# Minibinder mutations against a type I restriction-modification specificity domain

The target is a bacterial protein containing a type I restriction-modification DNA specificity domain. Its site is mostly helical, with a hydrophobic patch bordered by charged side chains, loops and strands. The starting 67-residue minibinder met it mainly through its own first and third helices and its C-terminal tail.

Target sequence: MKKIKIDDWKPFEIEKLFTVKRPKSRSVKKYNEGEIPFVSSGNYNNGVDSYREPIDDEDLDKGNCITVSPVDGSTFYQPKDFLGRGGGGSSIMLLYNDNLNKFNGLFIASVIRESLKIKYQYNDMGSSDSIKKENILLPALDDETPDWNFMEEAMKRLETREREYKQSYKLFK

Starting binder: HMTEEEEDEEEDERLERLQQRLSALLRLMIAKKKGDKSVTVESVAADYPLVSASLLEYLYNVLVDDN

Predicted starting complex, target first:
Amino acid sequence: MKKIKIDDWKPFEIEKLFTVKRPKSRSVKKYNEGEIPFVSSGNYNNGVDSYREPIDDEDLDKGNCITVSPVDGSTFYQPKDFLGRGGGGSSIMLLYNDNLNKFNGLFIASVIRESLKIKYQYNDMGSSDSIKKENILLPALDDETPDWNFMEEAMKRLETREREYKQSYKLFK
Amino acid sequence: HMTEEEEDEEEDERLERLQQRLSALLRLMIAKKKGDKSVTVESVAADYPLVSASLLEYLYNVLVDDN
């Protein structure tokens, strides 16, 4: 099995790799409790502030999406449709790509988060305009496109190895 | 054999665990490449509540090539 080796990774500019969108202007205070995740700029709970009821039959933001907080670079994978926080300086970024799935999406979200973390340690907010121009290092094929399959398989292996570790621990009780 | 309660360990919890594990691994890999000795297995595990130091060390050893 091929291990993860960051020395081999290549740079990809976020706005060249993804379709970058922003949610509609939304303030969580205007929403009643419901069942739809309201995703904001927080760095906890997969970015979910609360669960709310859509207003006026509005369209949701589509799942299979990477969300990026301009506040601190927090980055999450959203599997399901959601209400994204738009408007103002804390509006999240939405990243879409047709190759994205749960596993490679989690992989890339983790890479983005770690790449942005140092940038925001000493400064206030980046903007969506500055974040989308950042380069991230990803596993790549020989043609220098992202290795989507490697990223997906790496996350599946991580989950498998975690289960084996937990089972081994139980066996030695 | 899985029960309905085990299936109630929902997809959201699974995603959070997987992301924290990979984020922790990436931080260790980046720190070791930069020679940043202030970043250790213990310090990384402290920042990720769903990652113990022993699990992180195990995952690093079996998944990462840092040669």

All structures and effects on binding described here were computed, not measured. Each variant was built on and compared with the reference, the best design up to that point.

## L18Y/I30A

In the binder's first helix, Leu18 rested on the target's Leu106 and Glu159, while Ile30 grazed target Ile6. Predicted affinity was lower with these mutations. Tyr18 kept both partners and added a hydrogen bond to Glu159, and Ala30 had no lasting contact. The ring may have been too bulky, although its effect was not isolated.

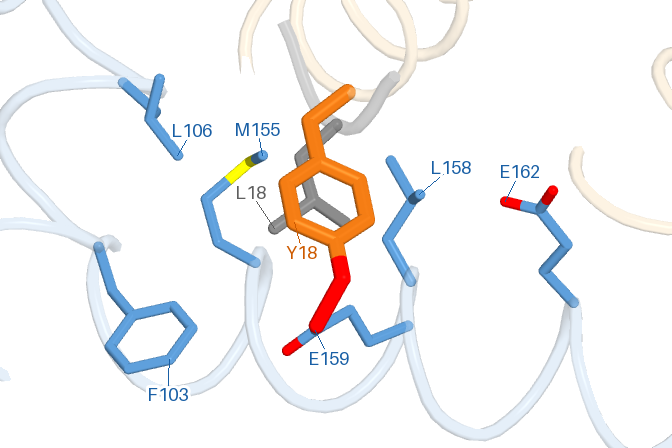
L18Y near target Leu106 and Glu159, with the old side chain in gray, the new one in orange and target residues in blue. Dashes in these pictures mark polar contacts in a single prediction; the discussion ignores those that don't recur across predictions.

## L18I/L59P

Leu18 was replaced again, together with Leu59, which lay against target Arg161 from the third helix. This variant had much lower predicted affinity. Ile18 exchanged target Leu106 for Met155, and Pro59 lost its hold on the target. Proline cannot donate a backbone hydrogen bond, so a disrupted helix is a plausible cause.

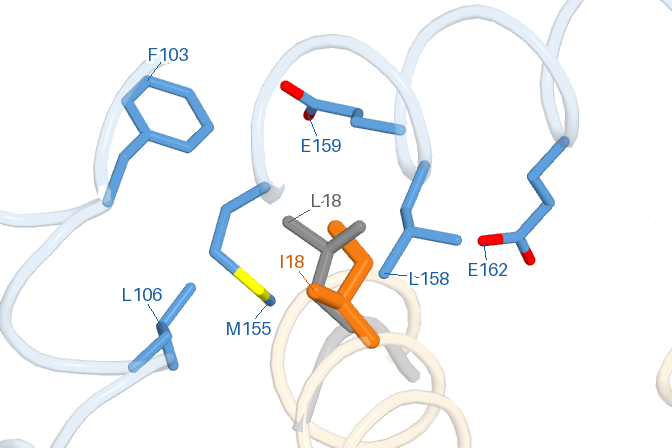
L18I beside target Leu106, Met155 and Glu159.

## L22A/R27N

Leu22 sat among the target's Phe107, Ser110, Met155 and Leu158. Arg27 formed a salt bridge with target Glu114 but also lay against the positive Lys117. Predicted affinity was essentially unchanged. Ala22 retained only Met155, and Asn27 hydrogen-bonded to Glu114. Relief of charge repulsion may have offset the lost packing.

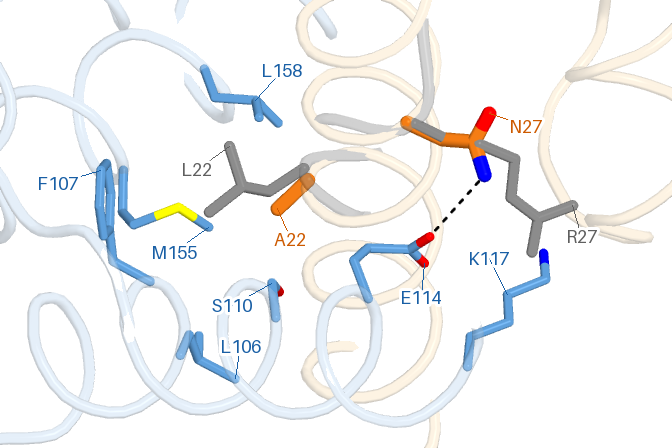
L22A and R27N with target Phe107, Glu114, Lys117 and Met155.

## L18A/V62E

This variant changed Leu18, on target Leu106 and Glu159, and Val62, which leaned on target Arg161. Predicted affinity rose, and it became the reference. Ala18 lay against target Leu158 and Glu159, while Glu62 only brushed Lys3. Binder Leu15 gained target Phe103 and left Pro79, so a smaller residue at 18 may have let the helix settle differently. Neither mutation can be credited alone.

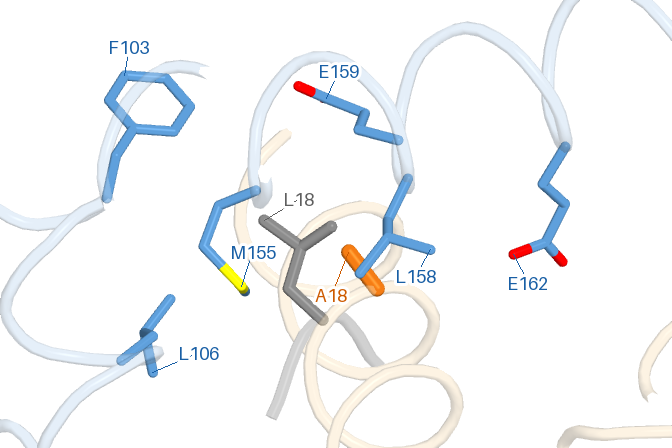
L18A among target Leu106, Leu158 and Glu159.

## A18F/D65Y

Ala18 touched target Leu158 and Glu159. In the binder's tail, Asp65 contacted target Lys3, formed a salt bridge with Lys5 and hydrogen-bonded backbone to backbone with Ile4. Replacing both made predicted affinity much lower. Phe18 kept the same partners, and Tyr65 preserved the backbone bond but lost the salt bridge. Binder Gln19 also lost hydrogen bonds to target Leu106 and Ser110, suggesting that the ring at 18 displaced the helix.

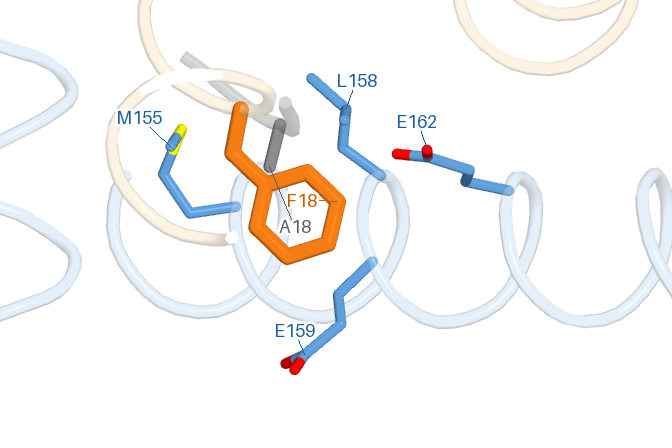
A18F facing target Leu158 and Glu159.

## D12Y/E16Q/L22M

Asp12 and Glu16, in the first helix, had no persistent target contacts, while Leu22 occupied the patch around target Phe107. The triple mutant had higher predicted affinity and was carried forward. Tyr12 packed against the target's Asn46, Val48 and Pro79, Gln16 hydrogen-bonded to the backbone of Asn45 and Asn46, and Met22 stayed on Phe107, Ser110 and Met155.

The binder also shifted, gaining a salt bridge from its Asp8 to target Lys80 and losing those to Lys102 and Glu159. Extending the interface onto the target's loops probably helped, though the mutations' separate contributions are unknown.

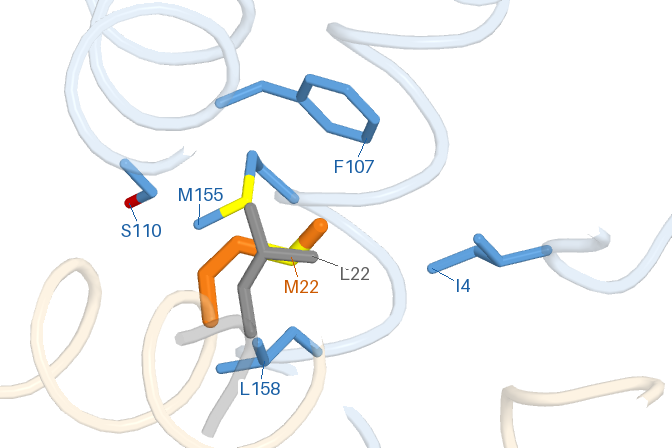
L22M with target Phe107, Ser110 and Met155.

## M22Y/V64L

Met22 lay on target Phe107, Ser110 and Met155, and Val64 in the tail skimmed target Lys3 and Ile4. Predicted affinity fell sharply. Tyr22 added target Leu158 and Leu64 packed against Ile4, so these contacts do not explain the drop. A rigid ring with a polar tip may fit this largely hydrophobic patch poorly.

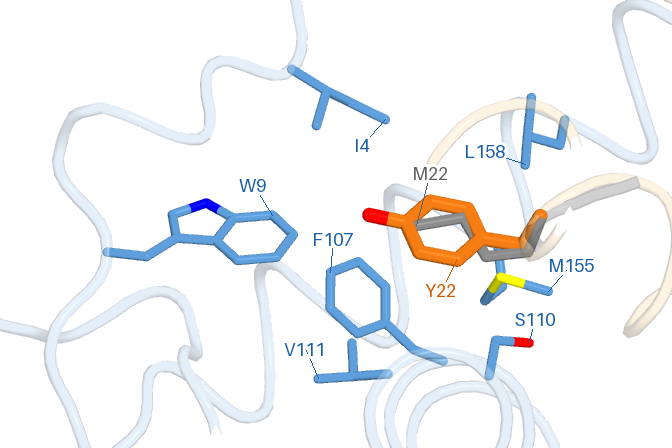
M22Y surrounded by target Phe107, Ser110, Met155 and Leu158.

## R21V/D65E

Arg21 lay on target Leu158 and formed a salt bridge with Glu162, close to the like-charged Lys166. Asp65 ran along target Lys3, Ile4 and Lys5. The pair left predicted affinity about where it was. Val21 kept only Leu158, but binder Arg17 took over the Glu162 salt bridge, perhaps compensating. Glu65 reproduced the aspartate's contacts.

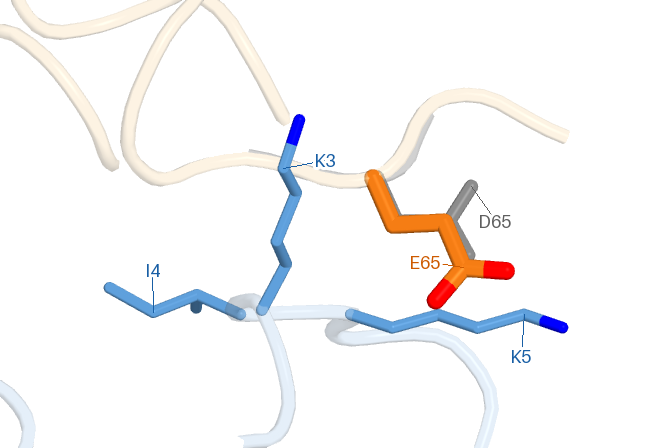
D65E alongside target Lys3, Ile4 and Lys5.

## E9K/Y12N/K33R

Glu9 was in faint contact with target Tyr51, and Tyr12 covered Asn46, Val48 and Pro79. Lys33 touched target Ile6 and paired with Asp7. No clear change in predicted affinity followed. Lys9 packed on Tyr51, Asn12 kept Asn46 and hydrogen-bonded to Tyr51, and Arg33 maintained the salt bridge. The ring at 12 was apparently replaceable in this combination.

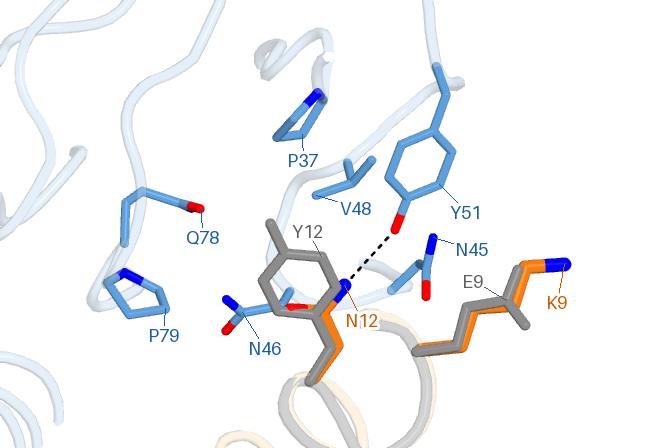
Y12N and E9K near target Asn46, Val48, Tyr51 and Pro79.

## L26F/L55F/L63T

Leu26 contacted target Trp9, Ser110, Val111 and Glu114. In the third helix, Leu55 rested on target Tyr165, and Leu63 met Arg157 and Leu158 while bonding to the backbone of Ile4. Predicted affinity held steady. Phe26 traded Ser110 for Ile6, Phe55 added Glu162, and Thr63 kept the leucine's contacts. There seemed to be room for rings at 26 and 55, without evident benefit.

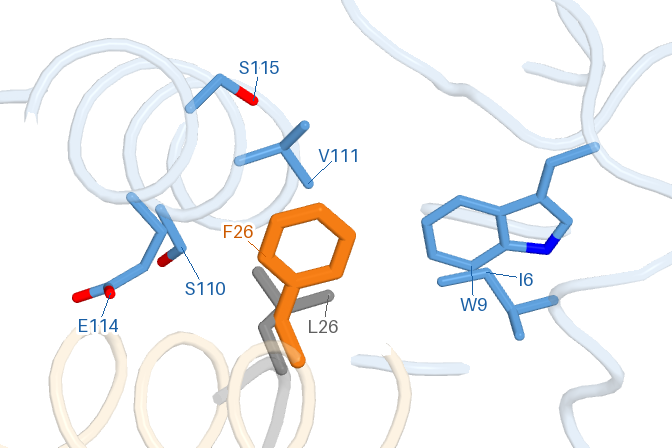
L26F beside target Ile6, Trp9, Val111 and Glu114.

## Y12S/A18G/L63V

The residues replaced were Tyr12 on target Asn46, Val48 and Pro79, Ala18, now only lightly touching Leu106, Met155 and Leu158, and Leu63 by Ile4, Arg157 and Leu158. This variant matched the reference in predicted affinity. Ser12 and Gly18 made only glancing contacts, while Val63 retained its partners. Bulk at 12 and 18 therefore appeared dispensable here.

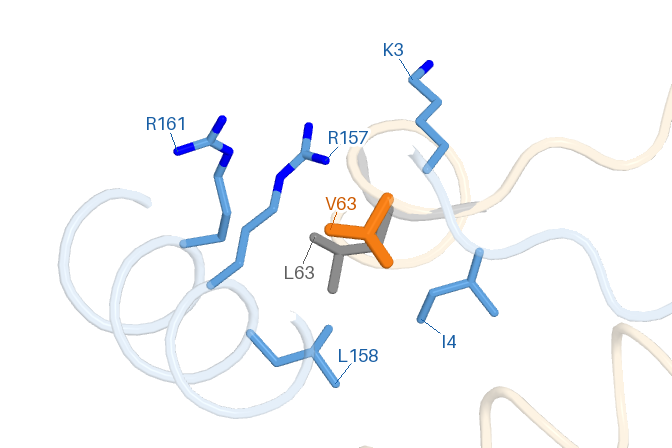
L63V with target Ile4, Arg157 and Leu158.

## D8S/Y48P/L55I

Asp8 formed a salt bridge with target Lys80, Tyr48 reached from a binder loop to hydrogen-bond with target Glu114, and Leu55 lay on Tyr165. Again, predicted affinity barely moved. Ser8 hydrogen-bonded to Lys80, Pro48 made no stable contact, and Ile55 spread over target Glu162, Tyr165 and Lys166. The lost interactions may have been minor, or balanced by the added packing.

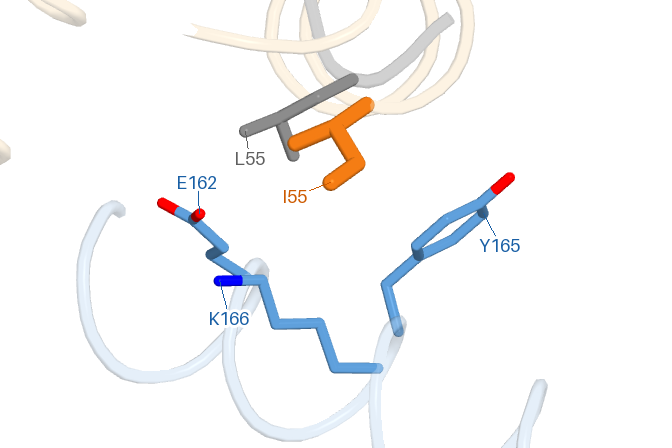
L55I against target Glu162, Tyr165 and Lys166.

## E5P/R17Y/I30L

Glu5 grazed target Tyr51, Arg17 sat near the positive Lys166 of the target, and Ile30 touched target Ile118. The mutations were neutral for predicted affinity. Pro5 packed against target Glu35 and Tyr51, Tyr17 had no steady partner, and Leu30 switched to Ile6. Proline was probably tolerated because it lay near the start of the helix, where backbone donors matter less.

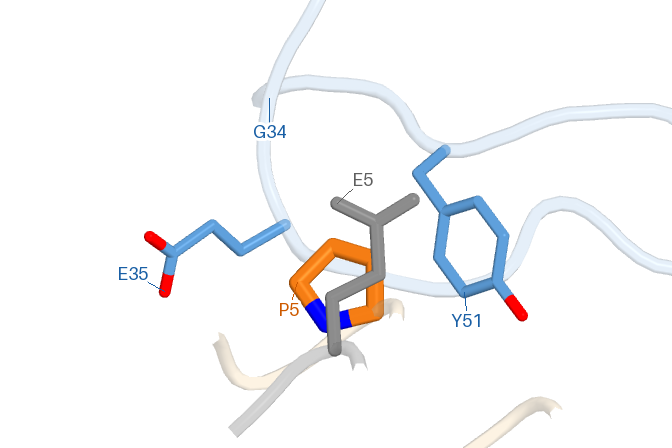
E5P near target Glu35 and Tyr51.

## I30A/N61R

Ile30 lay against target Ile118, and Asn61 in the third helix made a backbone hydrogen bond with target Lys3. Predicted affinity stayed level. Ala30 only brushed target Ile6, and Arg61 kept the backbone bond. That I30A was tolerated here points toward Tyr18 as the liability in L18Y/I30A, although the reference had since changed.

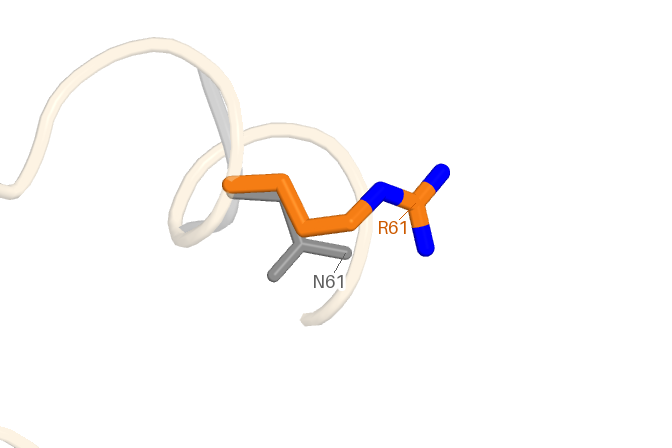
N61R, with no target residue close enough to be drawn.

## R17T/Y58R

Arg17 was near target Lys166, while Tyr58 in the third helix packed against target Arg161 and Tyr165. The result was lower predicted affinity. Thr17 made no regular contact, and Arg58 gave up the packing and put a positive charge beside Arg161. Binder Arg21 also lost its salt bridge to target Glu162. Y58R is the likelier cause, since losing Arg17 had been tolerated before.

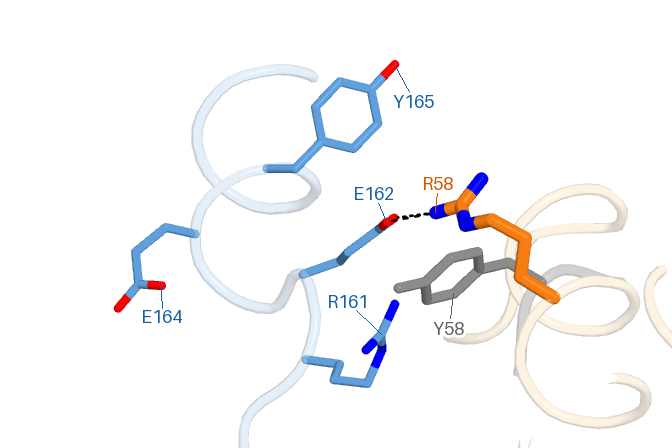
Y58R next to target Arg161 and Tyr165.

## R21Y/L55V

Arg21 spanned target Leu158 and Glu162, forming a salt bridge with the latter but approaching Lys166. Leu55 rested on target Tyr165. Predicted affinity was higher, making this variant the reference. Tyr21 packed on Leu158 and Glu162, Val55 added Lys166, and binder Arg17 picked up the Glu162 salt bridge. The ring may have removed repulsion while preserving packing that valine at 21 had lost, but Val55 could also have contributed.

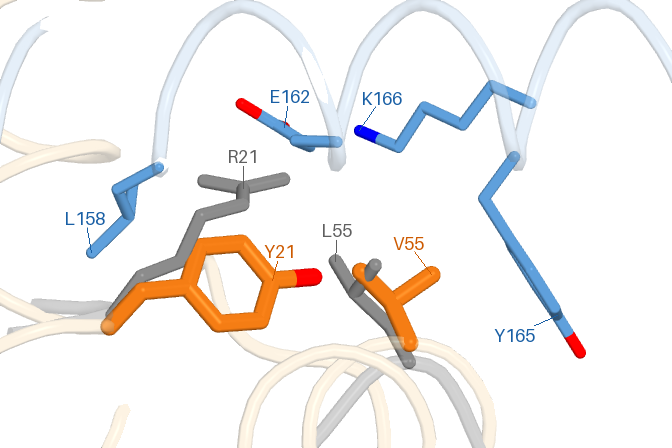
R21Y and L55V with target Leu158, Glu162, Tyr165 and Lys166.

## A18L/E62V

Ala18 lightly touched target Leu106, Met155, Leu158 and Glu159, and Glu62 now formed a salt bridge with target Arg161. Restoring both starting residues left predicted affinity about the same. Leu18 returned to Leu106 and Glu159, and Val62 to Arg161. The earlier advantage of L18A/V62E thus seemed to depend on the surrounding sequence or binding position.

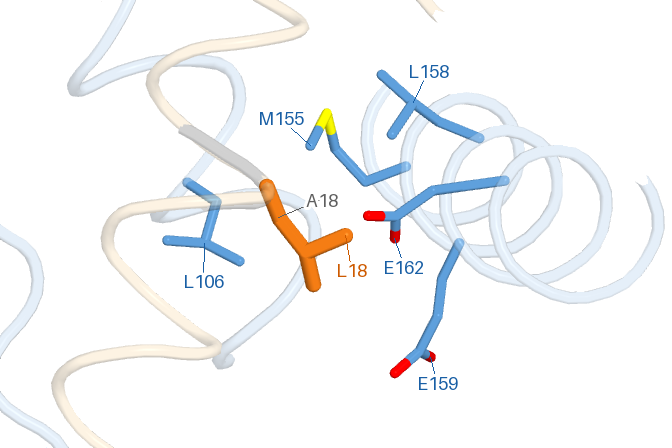
A18L among target Leu106, Leu158 and Glu159.

## The final design and what the target favors

The best design was the R21Y/L55V variant, carrying D12Y/E16Q/L18A/R21Y/L22M/L55V/V62E relative to the start. Its predicted affinity was much higher than that of the starting binder, and its interface was modelled with confidence.

Final binder: HMTEEEEDEEEYERLQRAQQYMSALLRLMIAKKKGDKSVTVESVAADYPLVSASVLEYLYNELVDDN

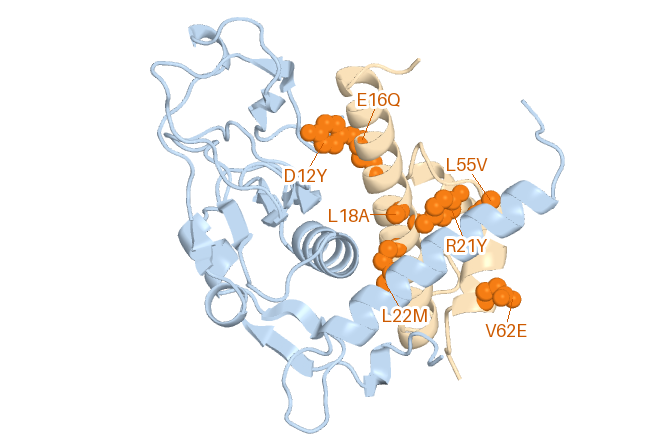
The final complex, with the target in pale blue, the binder in pale orange and side chains that differ from the start as orange spheres.

The predictions favor a first helix that lays nonpolar side chains along the target's hydrophobic patch: Leu15 by target Leu106, methionine at 22 by Phe107 and Met155, and leucine or phenylalanine at 26 by Trp9 and Val111. Position 18 accepted glycine, alanine or leucine. Tyrosine at 21 suited target Leu158 and Glu162, with binder Arg17 supplying the salt bridge. At the target's Asn45 and Asn46 loop, the favored design offered Gln16 for hydrogen bonding and Tyr12 for packing, though smaller polar residues at 12 were tolerated.

In the third helix, the predictions favor Tyr58 against target Arg161 and Tyr165, an intact helix at Leu59 and a hydrophobic residue at 55. Positions 63 and 65 bonded to the backbone of target Ile4 through several substitutions, and aspartate or glutamate at 65 suited the neighboring target lysines.

The changes to avoid are aromatic rings at 18 or 22, proline at 59 and arginine at 58. Each came with lower predicted affinity, but always alongside another mutation, so these cautions are inferences.